The target is a bacterial DUF1569 domain-containing protein.

Target sequence: MKRRQFVKTSLATGAGIIGIGAGTFLLIEDSSKDSLTVDLALRKLDKLSHENFLNIGEWDPYQIFTHCAQSIEFSMSEFPEHKSKFFKRTVGKLAFSIFASKGKMTHGLNEPIPSAPELTKGLDAMIALNRLKKSLIEFDCYQGTLAPHFAYGELTKDEYEIAHVMHLYNHLQEIKS

Starting minibinder sequence: QKTTFELFEEFLRENYPDEAIRQRHFERMREVAENAFSFPFSALTDDENRMIEGLMEYLDRELQ

Predicted starting complex, target first:
């Protein structure tokens, strides 16, 4: 029996064909997606705001929260600089598809958004955290036209929610509480 | 409705019947995609560039 093949395949291709017995593999994908919501992200940030936190990477907490807020804000307005059209249509789309299938981003940290405002060190982290929470709330309620992502291209509202929350969770690994 | 990842797997099966070559391209393309923001595209071989160009054409046809 090639059960290991079905497990690997079902992450991306087998959802509609696999019966109830394989539902746990689809639910791994679905559970990752279910945990990637603005509501759960806001609850995590609310818990964090009641704790002392220290960064364990190169960016301080102000920079981390500002970076995430910028990404969310630009999705409702416009990213200042984009990858090429061909990049976004191939590598970018594939990258998003891979991350979404895993339920997490695994690329390197501390890469600012191209041509975004500089991330100043040493400012009040709570100001940036509140900005980030506000941006998530605004995004959740946003019903206007979403800007194309600078690397992934056009995303639906649901895809953008996944992208924003994965991006946030990836950076929260830099914060110890 | 097929995801971009599913289309990528189909493209590889249709165009690279040798399993070892297919697995190598699959792993390489995952590496490129997961590091897309910092990847030095000048490091791609001619064979890898041909693979990406073919994938682009495949995606253009299938996503219309």
């Amino acid at each position: 029996m090639k059960r290991r093949q079905f497990v690997k395949t079902s992450l991306a291709t087998g959802a509609g064909i696999i019966g109830i017995g394989a539902g746990t593999f689809l639910l791994i994908e679905d559970s990752s997606k279910d945990s990637l919501t603005v509501d759960l992200a806001l609850r995590k940030l609310d818990k964090l705001s009641h704790e002392n936190f220290l960064n364990i990477g190169e960016w301080d907490p102000y920079q981390i929260f500002t970076h995430c807020a910028q990404s969310i804000e630009f999705s409702m307005s416009e990213f200042p600089e984009h990858k090429s059209k061909f990049f976004k249509r191939t590598v970018g789309k594939l990258a998003f598809s891979i991350f979404a299938s895993k339920g997490k981003m695994t690329h390197g940290l501390n890469e600012p958004i191209p041509s975004a405002p500089e991330l100043t060190k040493g400012l009040d982290a709570m100001i940036a955290l509140n900005r980030l929470k506000k941006s998530l709330i605004e995004f959740d309620c946003y019903q206007g036209t979403l800007a194309p992502h600078f690397a992934y291209g056009e995303l639906t509202k649901d895809e953008y929610e996944i992208a924003h929350v994965m991006h946030l969770y990836n950076h929260l690994q830099e914060i110890k509480s | 409705q097929k995801t971009t990842f599913e289309l990528f797997e189909e493209f590889l099966r249709e165009n690279y019947p040798d399993e070892a070559i297919r697995q190598r391209h699959f792993e390489r393309m995952r590496e490129v995609a997961e590091n897309a923001f910092s990847f030095p595209f000048s490091a791609l071989t001619d064979d890898e560039n041909r693979m990406i160009e073919g994938l682009m054409e495949y995606l253009d046809r299938e996503l219309q």

All structures and binding effects described here are predictions, and nothing has been measured.

What does T3Y+F8M+R30A do to the starting binder? Its T3 only grazes target S97, F8 in helix 1 rests on target L94, and R30 in helix 2 sits near the like charge of target K102.

Result: Computed binding goes down, so the start remains the parent sequence, the best design so far. The variant cannot be placed reliably on the target, and no single substitution can be blamed.

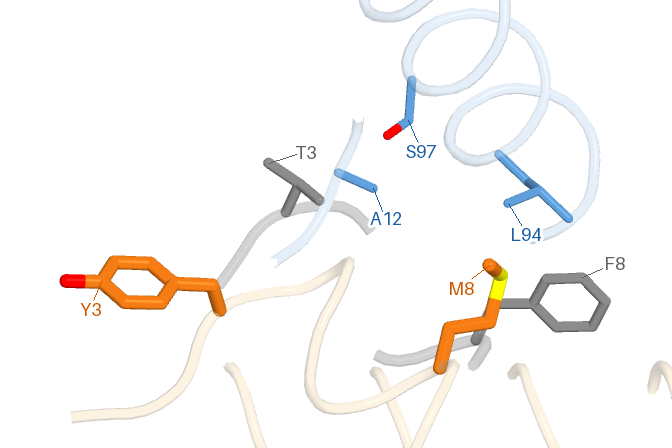
T3Y and F8M are overlaid on the parent pose near target L94 and S97, with old side chains gray, new ones orange and target residues blue. In every panel, a dashed line is a polar contact in that particular model; the text follows the consensus of the predictions, so the two can differ.

What if E34K reverses a charge in helix 2? Binder E34 lies against target F99 and forms a salt bridge with target K102.

Result: Computed binding drops, and no dependable pose emerges. Lysine probably turns the attraction to K102 into repulsion.

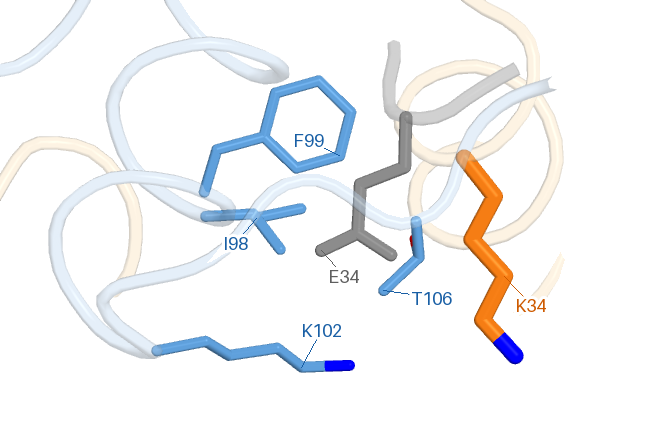
E34K is shown with target I98, F99, K102 and T106.

How does F8L fare, putting leucine where the binder's aromatic ring meets target L94?

Result: Computed binding goes down, again with an uncertain pose. Leucine is still hydrophobic, so the ring's size or shape may be what matters.

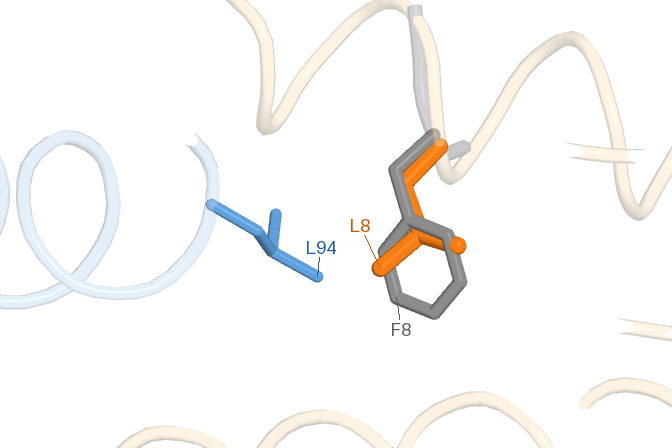
F8L is overlaid on the parent pose beside target L94.

What happens with F41E, in the loop after helix 2? Binder F41 makes hydrophobic contact with target F87 and V91.

Result: Computed binding goes up, and F41E joins the parent sequence. The glutamate still touches F87 and hydrogen-bonds to both the side chain and backbone of target S84. Binder A36 and F37 also gain backbone hydrogen bonds to target K83. A hydrogen-bond acceptor seems to anchor the loop against this polar stretch.

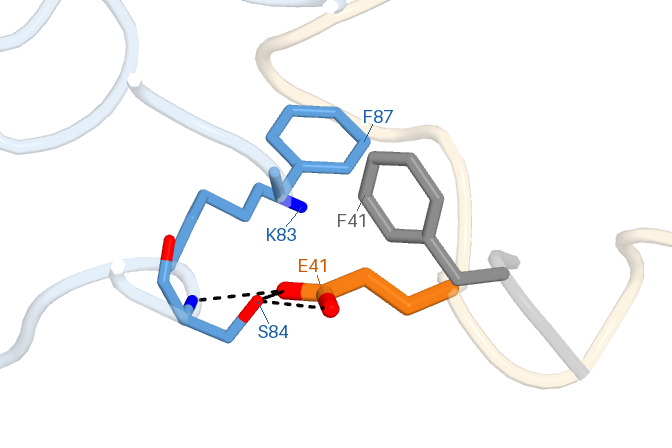
F41E is shown near target K83, S84 and F87, with the old binder overlaid on the new pose.

And M56E, in helix 3? Binder M56 leans on target F86 and T90.

Result: Computed binding rises sharply, and the substitution is kept. E56 retains both contacts and forms a salt bridge with target R89, while binder D60 loses its own. Reaching R89 while still covering F86 and T90 may explain the gain, though that need not depend on the charge itself.

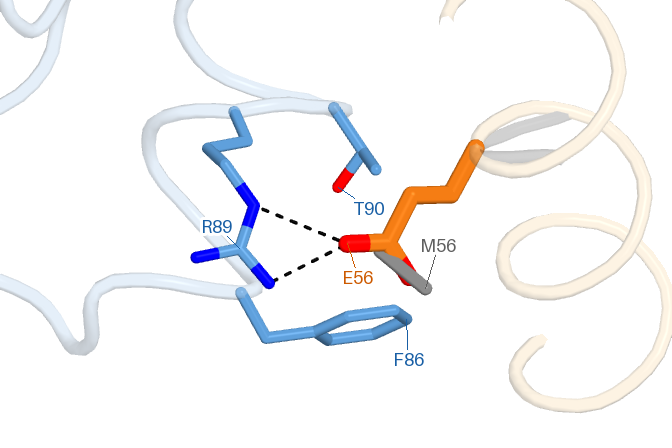
M56E is shown near target F86, R89 and T90, with the old binder overlaid on the new pose.

How does the loop respond to E41R? Binder E41 hydrogen-bonds to target S84 and touches target F87.

Result: There is a large fall in computed binding. Arginine finds no lasting partner, the binder shifts, and its A36 and F39 lose their backbone bonds to target K83. Arginine cannot accept hydrogen bonds as glutamate does, and K83 may repel it.

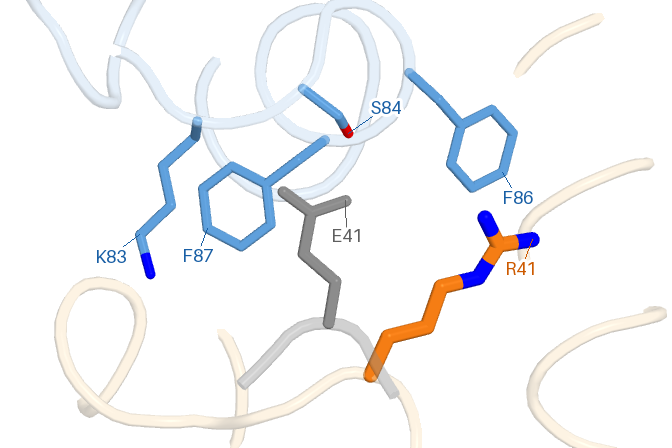
E41R appears with target K83, S84, F86 and F87.

What about F39E, in the same loop? Binder F39's only steady link to the target is a backbone hydrogen bond to K83.

Result: Computed binding goes far down. That bond survives, but binder F37 loses its bond to K83 and binder S38 its bond to target E111. The phenylalanine may help hold these neighbours in position.

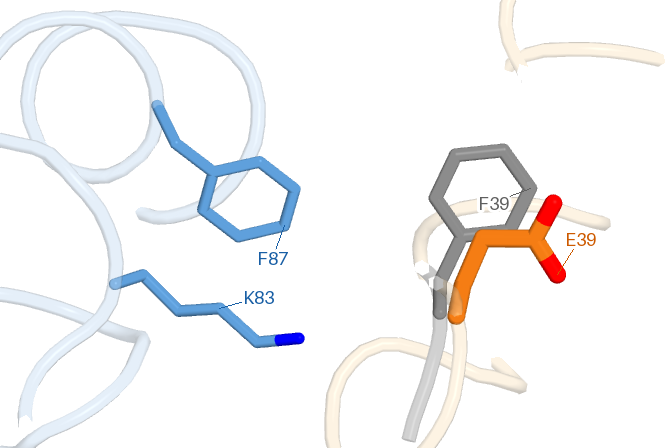
F39E is shown beside target K83 and F87.

Does the uncharged F39Q behave differently at this contact with target K83?

Result: Computed binding again falls steeply. The same neighbouring bonds disappear, and Q39 hardly reaches K83. Since both polar replacements fare badly, losing the hydrophobic ring is a likelier cause than adding a charge.

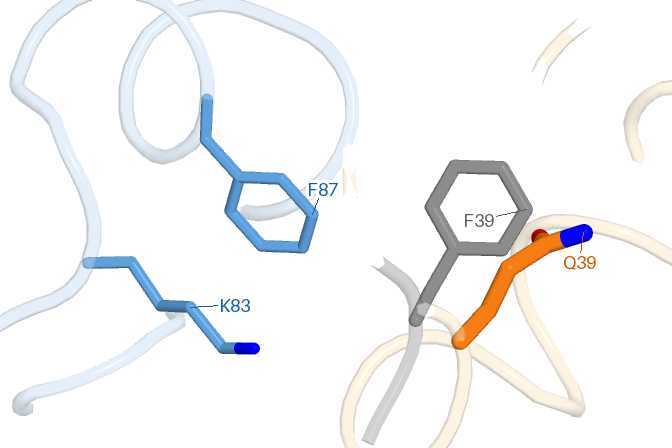
F39Q is shown beside target K83 and F87.

What does F5L do in helix 1? Binder F5 touches target L94, S97 and I98, with a backbone hydrogen bond to S97.

Result: Computed binding goes up, and L5 is carried forward. Leucine keeps the hydrogen bond and the L94 and I98 contacts, giving up only the packing against S97. It may fit this aliphatic patch more comfortably, but the contacts alone do not explain the gain.

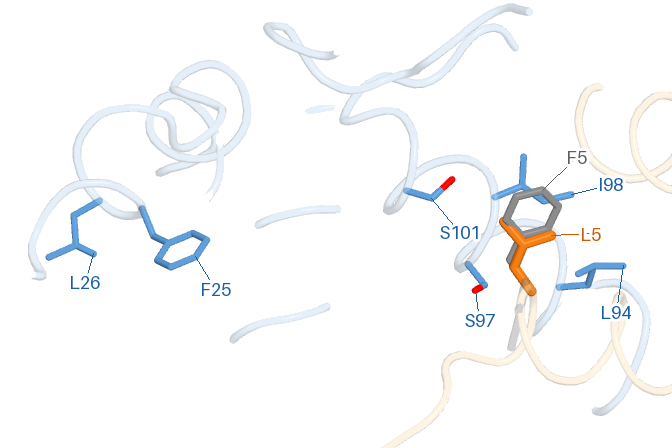
F5L is shown among target residues including L94, S97 and I98.

What follows when A36G removes a methyl group from helix 2? Binder A36 sits against target F87 and makes a backbone hydrogen bond to target K83.

Result: Computed binding declines. Glycine loses both interactions and only brushes target H107 and G108. The missing methyl and a more flexible helix probably both contribute.

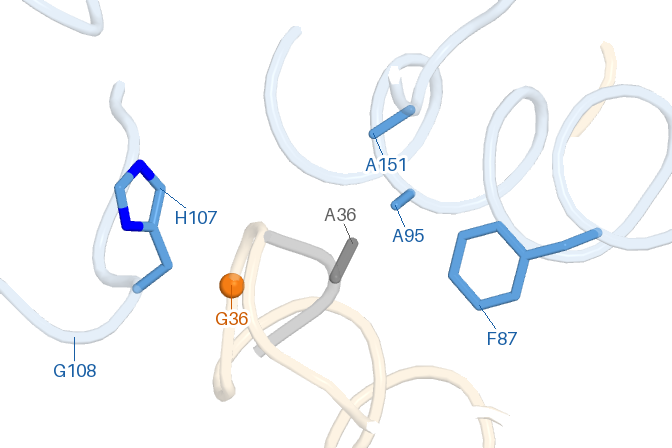
A36G is shown with nearby target residues including F87, H107 and G108.

How does helix 2 take A33L+E34V+F37W? Binder A33 touches target A95, and E34 engages target F99, K102 and T106. Binder F37 sits among target E111, H149, F150 and H167, with its backbone bonded to K83.

Result: Computed binding goes down a long way. L33 and W37 reach more of the target, but V34 cannot keep the K102 salt bridge, the pose moves, and helix 1 loses contacts with target K93, L94 and S97. Extra bulk may push the binder out of position, though the substitutions' effects cannot be separated.

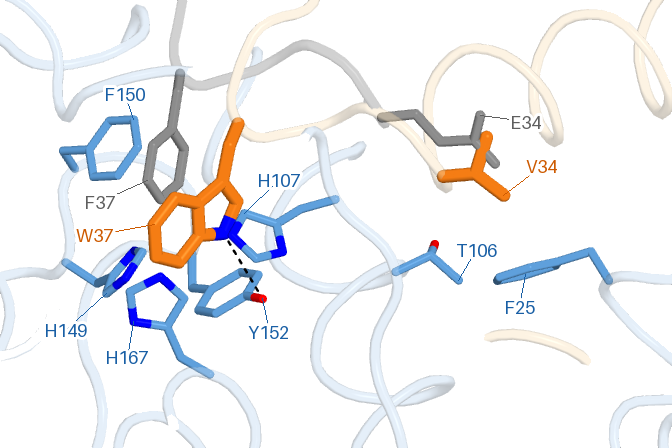
F37W and E34V are shown with target residues including F25, T106, F150 and Y152.

What about R30M+E34H+F37W? Binder R30 scarcely meets target I98, E34 engages target F99, K102 and T106, and F37 occupies the site around target F150.

Result: Computed binding rises, and all three substitutions enter the parent sequence. M30 settles against I98, while H34 keeps F99 and hydrogen-bonds to K102. W37 adds contacts with target H67, H107, I113 and Y152, including a hydrogen bond to Y152 that a phenylalanine ring cannot make. Fuller packing and less positive charge near K102 could both help. No one substitution earns the credit, but tryptophan is evidently tolerated here.

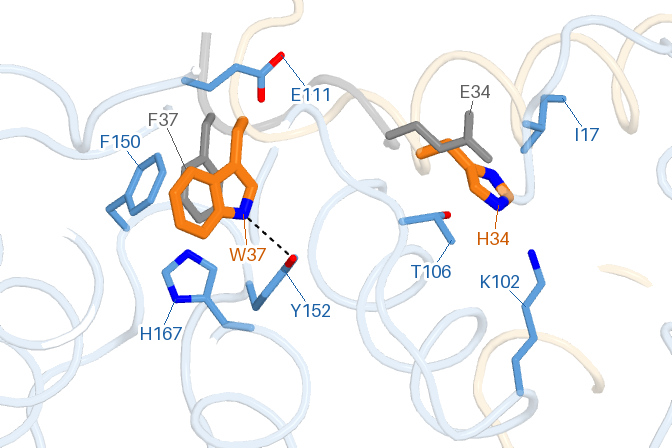
F37W and E34H are shown with target residues including K102, E111, F150 and Y152.

What happens when T4M+H34I+E56Y alters all three helices? Binder T4 contacts target K93, L94 and S97, H34 meets target F99 and K102, and E56 spans target F86, R89 and T90.

Result: Computed binding is about level, and the parent sequence stays. In a shifted pose, I34 reaches target G21, A22 and F25, and Y56 hydrogen-bonds to R89. Binder L5, however, lets go of target S97 and I98, so gains and losses may cancel.

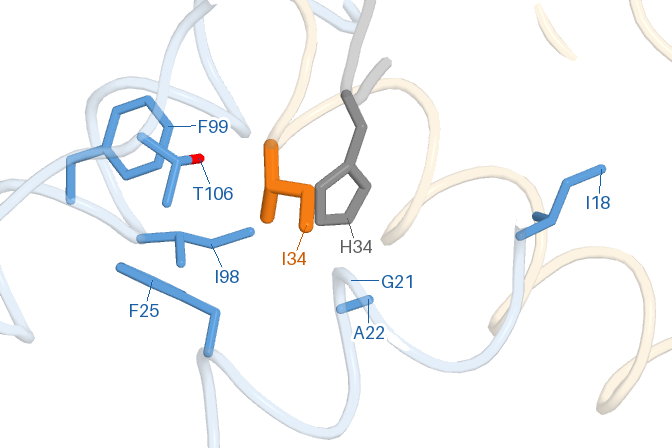
H34I is shown with target residues including G21, A22, F25 and F99.

What is the effect of D60A in helix 3? In the current parent sequence, binder D60 once more forms a salt bridge with target R89.

Result: Computed binding barely moves, and D60 stays. Alanine makes no lasting contact, so this bridge appears dispensable, perhaps because binder E56 also holds R89.

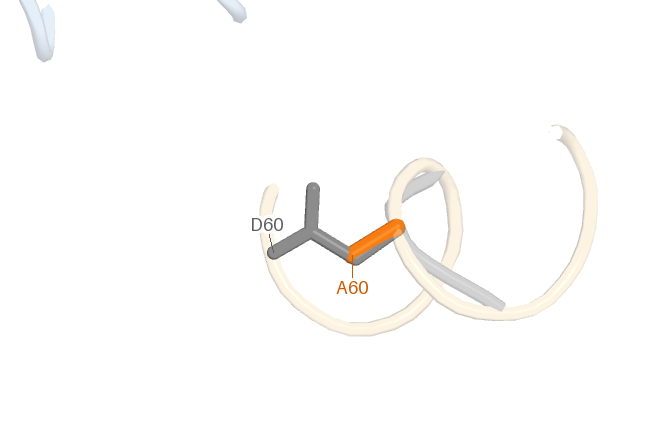
D60A is shown with the old binder overlaid on the new pose and no target residue close enough to draw.

And E56L? Binder E56 rests on target F86 and T90 and pairs its charge with target R89.

Result: Computed binding holds roughly steady, and the substitution is not adopted. Leucine packs against all three residues without a salt bridge. This suggests that contact with R89 matters more than charge at this position, at least with binder D60 present.

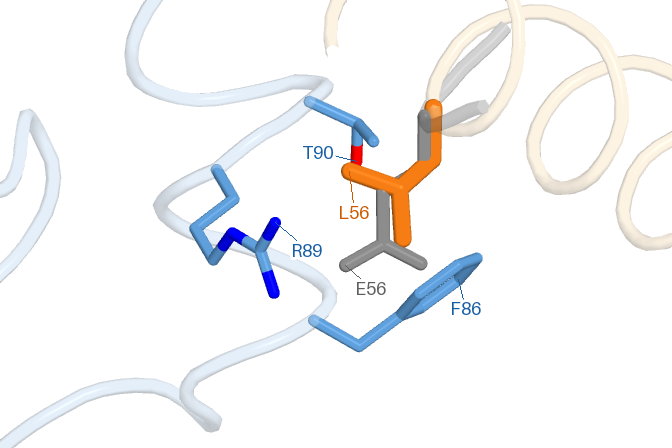
E56L is shown with target F86, R89 and T90.

How does T4V+E9L+H34E compare? Binder T4 contacts target K93, L94 and S97, E9 in helix 1 has no regular partner, and H34 meets target F99 and K102.

Result: There is little change in computed binding, so the parent sequence stands. The pose shifts, with V4 keeping the same partners, L9 reaching target I18, and E34 forming a salt bridge to K102 but leaving F99. These exchanges may simply balance.

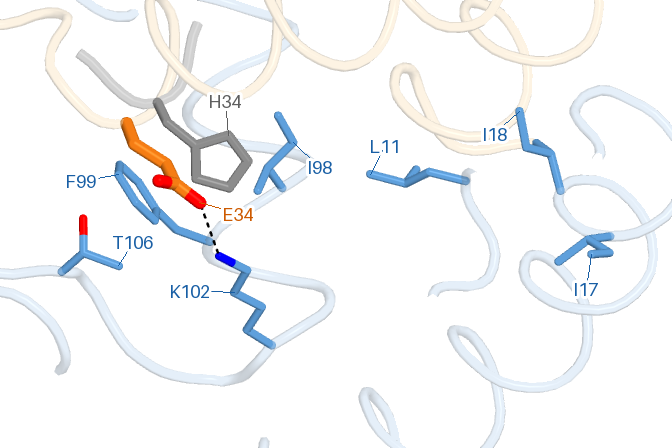
H34E is shown with target residues including I18, F99 and K102.

The best design overall carries F5L+R30M+E34H+F37W+F41E+M56E. Its computed binding is far above that of the start, and its interface is confidently predicted.

Final sequence: QKTTLELFEEFLRENYPDEAIRQRHFERMMEVAHNAWSFPESALTDDENRMIEGLEEYLDRELQ

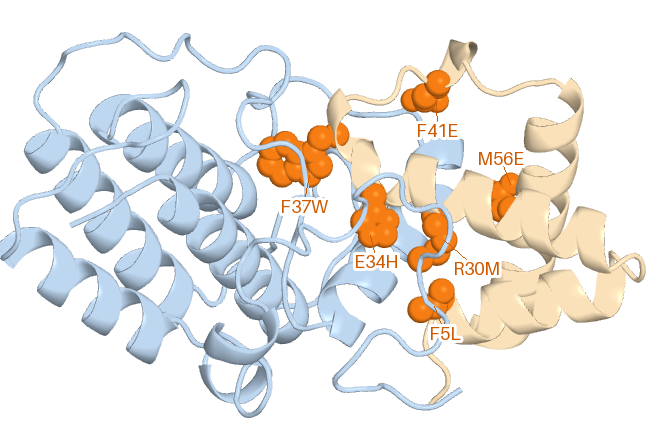
The final complex is shown with the target pale blue, the binder pale orange and the side chains that differ from the start as orange spheres.

The predictions favor a binder that lays a hydrophobic face along target V91, L94, A95 and I98. Leucine at binder position 5 and phenylalanine at 8 suit this face, alongside M29, M30, V32 and A33. Position 34 accommodates histidine or glutamate as a partner for target K102. Position 37 carries a large aromatic ring into the site around target F150 and Y152, although tryptophan's own contribution is not isolated.

The largest single-substitution effects lie in the binder's loop and helix 3. The predictions favor phenylalanine at 39 and glutamate at 41, which, with alanine at 36, appear to support the hydrogen bonds to target K83, S84 and E111. Position 56 does best with a side chain that reaches target R89 as well as F86 and T90, as both glutamate and leucine do. The choices to avoid are lysine at 34, arginine at 41, polar replacements at 39, glycine at 36 and leucine at 8, along with combinations that add bulk to helix 2 at the expense of helix 1's contacts.